Designing an antibody against ribosomal protein uS8

How does a binder grip a surface where positive and negative charges lie close together, among small side chains and exposed backbone? That is the problem posed by this site on small ribosomal subunit protein uS8 from Francisella tularensis subsp. tularensis, where a helix, a strand and nearby loops meet. Every structure and binding effect described here is computed rather than measured.

Target sequence: MSMQDPIADMFTRIRNGLSAEKEFVSVPFSKIKMEIANFLVNEGYIKSCSKGTTSMGHPSIEVELKYHAGAPVIEMIKRVSRPSLRIYKSHADLPKVYGGYGVAIVSTSKGLVSDRKARDLGVGGEIIGYVA

Starting antibody Fv: VH: QVQLVQSGAEVKKPGSSVKVSCKASGYDFTDSKISWVRQAPGQGLEYLGYILVYDGHTNYNDKFKGRVTITADKSTSTAYMELSSLRSEDTAVYYCARGDEELIFIGLAVWGQGTMVTVSS VL: DVVMTQSPLSLPVTLGQPASISCRSSQSLLYSNGNRRLYWFQQRPGQSPRRLIYKLSTRDSGVPDRFSGSGSGTDFTLKISRVEAEDVGVYYCMQRRKGLYTFGQGTKLEIK

Antibody residues are marked HC for the heavy chain or LC for the light chain, and unmarked residues belong to the target. Numbering runs sequentially along each chain and follows no antibody scheme. The starting design is the current lead until a candidate replaces it.

Would you expect LC G99A, at a CDR-L3 glycine whose backbone hydrogen-bonds to target E21, to help the antibody engage? No, predicted engagement seems unaffected, and the lead stays. Alanine keeps the bond, probably because it depends only on the binder's backbone.

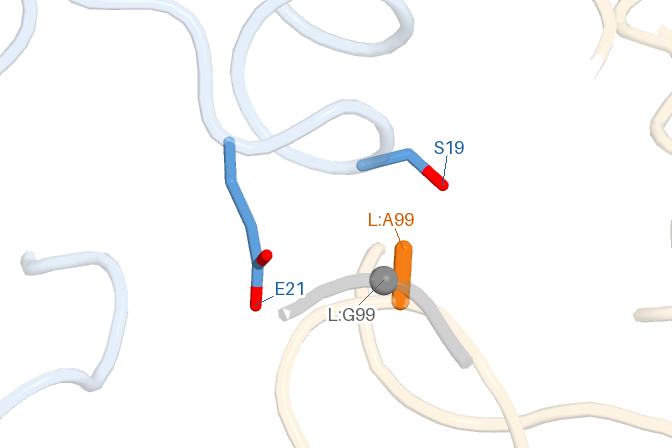
LC G99A is shown with the old residue in gray, the new one in orange, and target S19 and E21 in blue. Only one of the repeated predictions is pictured each time, with dashes for its possible hydrogen bonds; the description keeps to bonds found in a majority of the models.

HC T30, in CDR-H1, rests against target M1. How would you describe the impact of HC T30L? Negligible, by prediction, so it is dropped. Leucine only grazes M1, suggesting that this contact matters little.

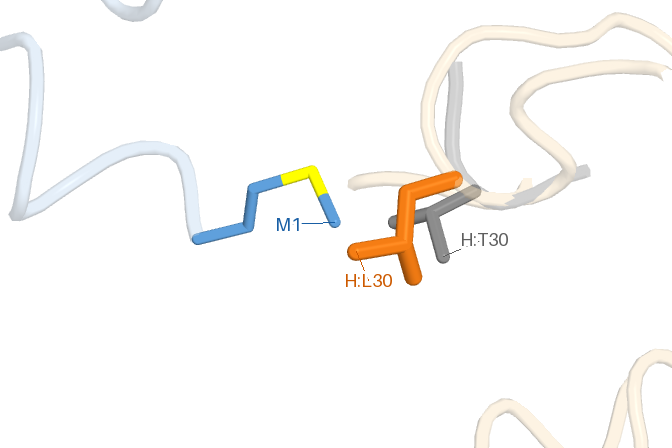
HC T30L is shown with target M1.

HC Y54 in CDR-H2 touches target M1 and T12 and hydrogen-bonds to D9, while HC E102 in CDR-H3 forms a salt bridge with K78. How does predicted affinity change with HC Y54L+E102Y? It holds steady, as does the lead. Leucine lies against T12 and R13, and tyrosine against K78, so packing may offset the lost polar bonds.

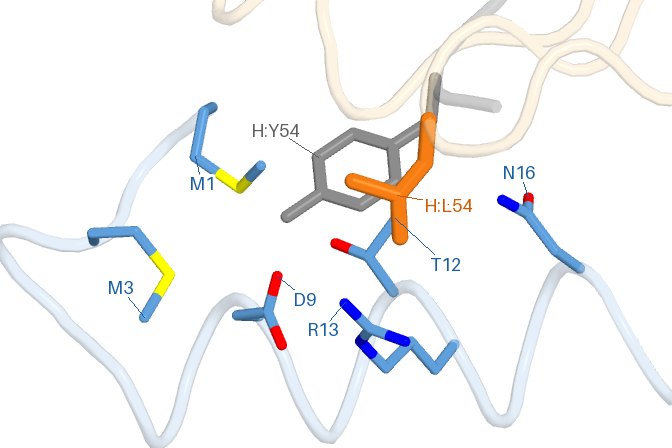
HC Y54L is shown with target M1, D9, T12 and R13.

HC Y50 in CDR-H2 skims target S19 and A20, and LC R96 in CDR-L3 hydrogen-bonds to the S19 backbone. What's the verdict on HC Y50M + LC R96H? Unfavorable: predicted binding is far weaker, and the pair is discarded. The complex cannot be modelled reliably, so no contacts explain the loss or single out either mutation.

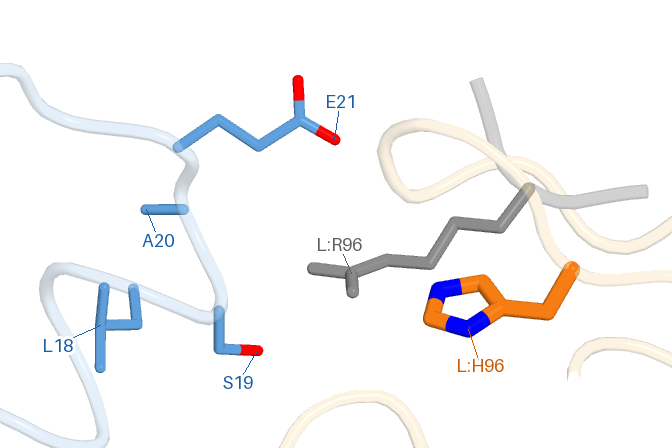
LC R96H is shown with target L18, S19, A20 and E21.

Would LC R96T, replacing that same partner of the target's S19 backbone, hurt the antibody's grip? Yes, it is predicted to weaken binding, so arginine stays. Threonine finds no lasting contact, and HC K33 also loses its bond to S19. Arginine's reach seems to matter.

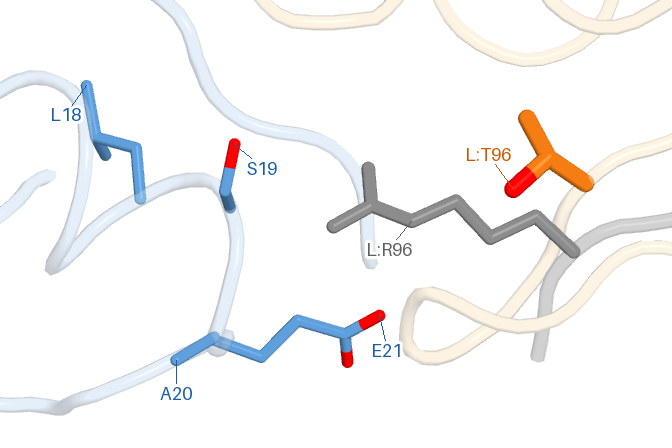
LC R96T is shown with target L18, S19, A20 and E21.

LC N33 in CDR-L1 hydrogen-bonds to the target's H68 backbone and touches A69. How would you characterise the outcome of LC N33G? Predicted binding is essentially unchanged, and the lead stands. The glycine and LC S32 both make backbone hydrogen bonds with A69, perhaps compensating for the missing side chain.

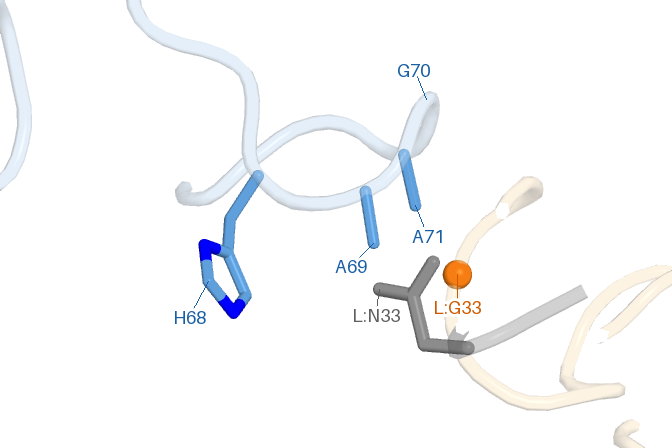
LC N33G is shown with target H68, A69, G70 and A71.

LC R37 in CDR-L1 forms a salt bridge with target E21 and bonds to the G70 backbone, while HC Y54 meets M1, D9 and T12. Would you expect HC Y54L + LC R37Y to help? Yes, predicted binding improves greatly, making this candidate the current lead. Leucine sits against T12, and tyrosine just brushes A71 and P72. Elsewhere, HC E102 gains contact with M76 and loses its salt bridge to K78. The new side chains' modest contacts hardly explain the gain, which may reflect a resettling of the interface. Neither mutation is tested alone, so the credit belongs to the pair.

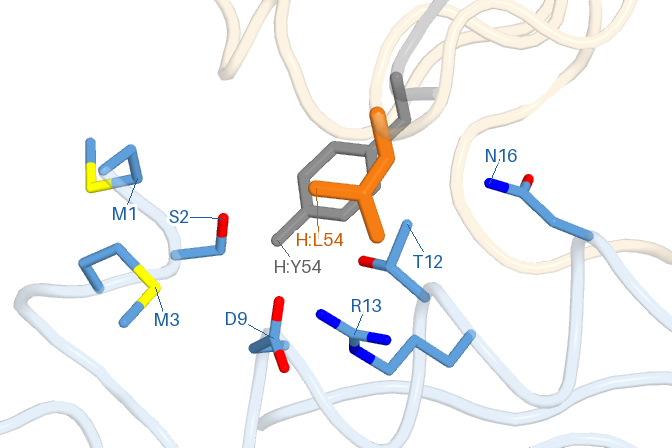
HC Y54L is shown with target M1, D9, T12, R13 and N16.

LC R96 now forms a salt bridge with target E21 as well as bonding to the S19 backbone. What impact does LC R96N have? A strongly negative one in the prediction, so it is rejected. Asparagine holds no stable contact, and the bond from HC K33 to S19 disappears again. Like threonine, it probably lacks the length and charge to stand in for arginine.

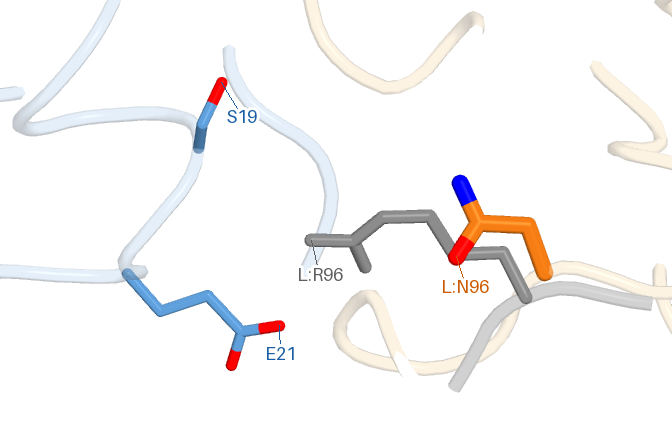
LC R96N is shown with target S19 and E21.

HC F105 in CDR-H3 lies across target S19, E21 and P72, and LC N33 touches A71. What happens to predicted affinity with HC F105V + LC N33Y? It falls sharply, and the lead is kept. Valine retains only P72, while tyrosine hydrogen-bonds to E21 and leans on it and G70. Losing the broad phenylalanine ring is a plausible cause, though the added light-chain bulk could also be responsible.

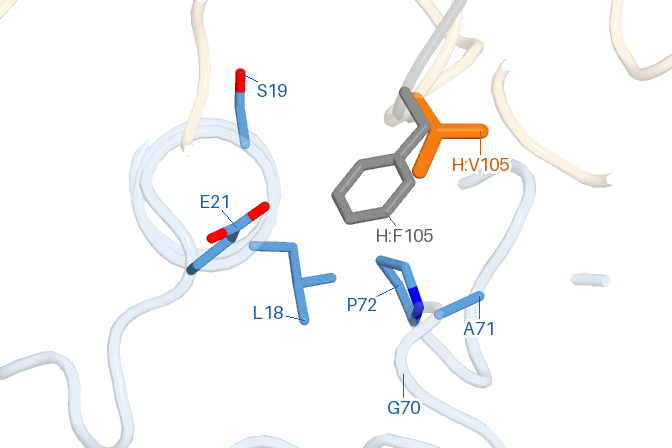
HC F105V is shown with target S19, E21 and P72.

HC D31 in CDR-H1 touches and hydrogen-bonds to target T12 and forms a salt bridge with R15. What's the verdict on HC D31E? Mildly favorable: predicted binding is slightly stronger, and the mutation joins the lead. Glutamate trades those contacts for a salt bridge with R82, which its extra methylene presumably brings within reach.

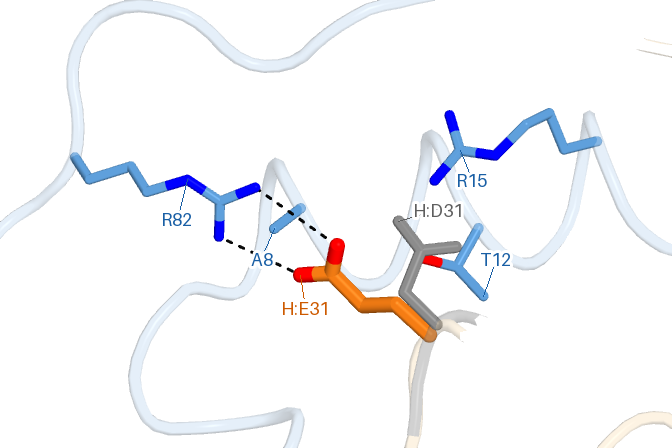
HC D31E is shown with target A8, T12, R15 and R82.

LC Y31 in CDR-L1 covers target G70 and A71, whereas LC L56 in CDR-L2 has no consistent partner. Would LC Y31S+L56A hurt the grip? Yes, predicted binding is much weaker, and neither is kept. Serine scarcely reaches A71 and E75, alanine stays unengaged, and HC E102 and HC I104 lose contact with M76. The tyrosine ring may help seat the antibody, though the leucine could have a supporting role of its own.

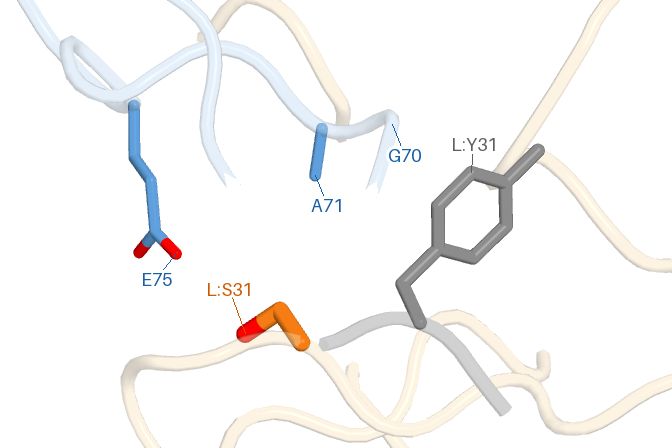
LC Y31S is shown with target G70, A71 and E75.

HC D55 in CDR-H2 makes only glancing contact with target K22. How would you characterise HC D55E? It improves predicted binding and is carried forward. Glutamate lies along N16 and hydrogen-bonds to it. Since the charge is the same, added length is the likely reason.

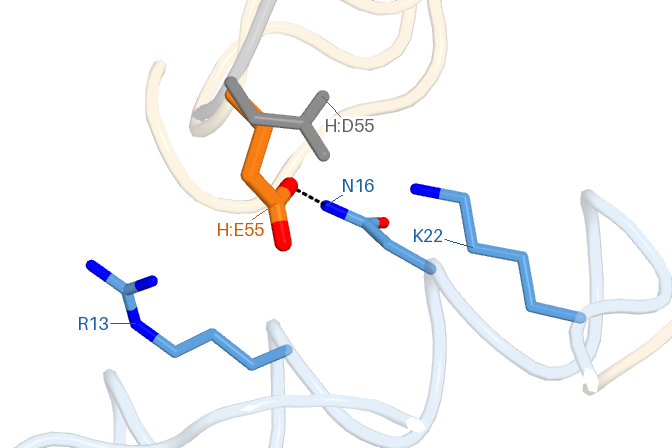
HC D55E is shown with target R13, N16 and K22.

HC H57 in CDR-H2 touches target A20, while HC E102 rests on M76 and K78 and pairs backbone to backbone with I77. Would you expect HC H57D+E102Y to help? Yes, the prediction improves slightly, and both enter the lead. Aspartate forms a salt bridge with K22, tyrosine preserves the strand contacts, and HC L54 gains contact with R13. The new charge pair may explain the gain, but its effect is not isolated.

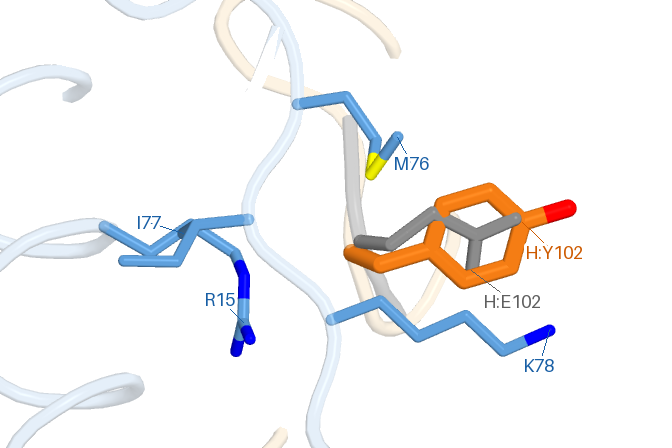
HC E102Y is shown with target R15, M76, I77 and K78.

HC L52 and HC E55 in CDR-H2 both press against target N16, the glutamate also hydrogen-bonding to it. How would you describe the impact of HC L52H+E55Q? Negative, according to the prediction, so the lead stays. Histidine keeps the N16 contact and bonds to S19, while glutamine retains only the hydrogen bond to N16. HC D57 loses its salt bridge to K22. A more polar residue at HC position 52, or less negative charge near the target's basic residues, may unsettle the loop.

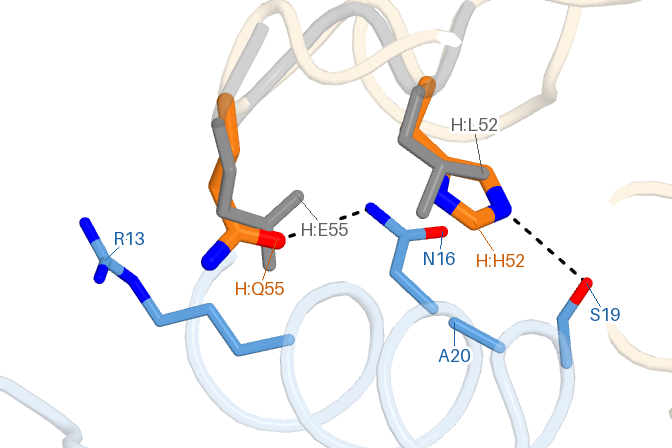
HC L52H+E55Q is shown with target R13, N16, S19 and A20.

HC E31 pairs with target R82, and HC F105 spans S19, E21 and P72. How does predicted affinity respond to HC E31D+F105G? It drops steeply, and the candidate is set aside. Aspartate recovers T12 and R15, while glycine hardly meets S19. The choice between these acids made only a slight difference earlier, so the missing ring is the likelier main cause.

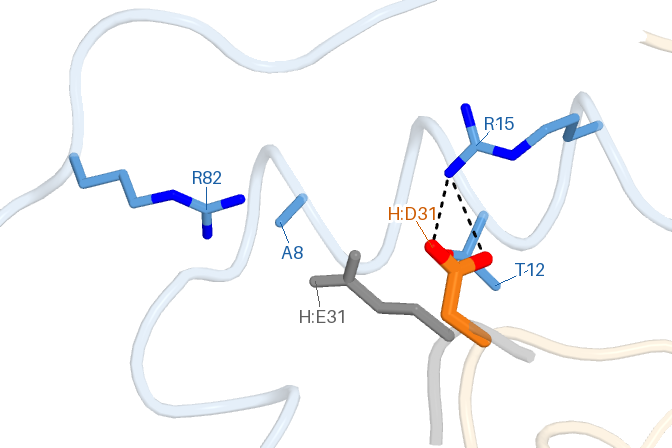
HC E31D is shown with target A8, T12, R15 and R82.

HC L54 sits against target T12 and R13, and HC Y102 contacts M76, K78 and the I77 backbone. What's the verdict on HC L54K+Y102W? Mildly unfavorable: predicted binding is slightly weaker, and the lead stands. Both replacements keep those contacts, and lysine adds a salt bridge with D9. The contacts do not explain the dip, though stripping water from lysine or accommodating tryptophan may carry a cost.

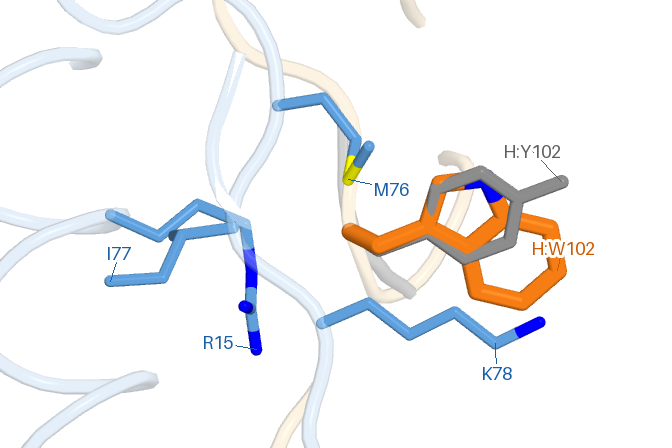
HC Y102W is shown with target R15, M76, I77 and K78.

Which design comes out best? It carries HC D31E+Y54L+D55E+H57D+E102Y with LC R37Y. It is predicted to bind far better than the start, with a confidently modelled interface.

Final sequence: VH: QVQLVQSGAEVKKPGSSVKVSCKASGYDFTESKISWVRQAPGQGLEYLGYILVLEGDTNYNDKFKGRVTITADKSTSTAYMELSSLRSEDTAVYYCARGDEYLIFIGLAVWGQGTMVTVSS VL: DVVMTQSPLSLPVTLGQPASISCRSSQSLLYSNGNRYLYWFQQRPGQSPRRLIYKLSTRDSGVPDRFSGSGSGTDFTLKISRVEAEDVGVYYCMQRRKGLYTFGQGTKLEIK

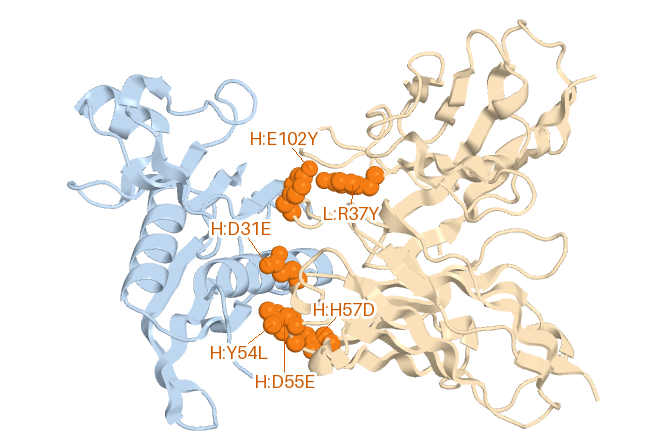
The final complex is shown with the target in pale blue, the antibody in pale orange, and side chains that differ from the start as orange spheres.

What does this target want from a binder? The predictions favor a CDR-H3 that combines nonpolar packing with backbone pairing along the target's strand. HC I104, never varied here, nestles among R15, L18, P72, I74 and M76 and bonds to the E75 backbone. HC Y102 bonds to the I77 backbone, as glutamate and tryptophan also do there. Alongside, the favored designs keep aromatic rings at HC F105, over S19, E21 and P72, and at LC Y31, over G70 and A71.

Around that core, the predictions favor charged side chains that reach their partners: LC R96 for S19 and E21, HC E55 for N16 and, by a small margin, HC E31 for R82. Nonpolar HC L54, uncharged LC Y37 and acidic HC D57 are supported only as members of paired mutations. The clearest thing to avoid is a shorter, neutral replacement for LC R96. Paired mutations also caution against shrinking HC F105 or LC Y31, and against making HC L52 polar while neutralising HC E55. An extra hydrogen bond or salt bridge does not by itself ensure better predicted binding.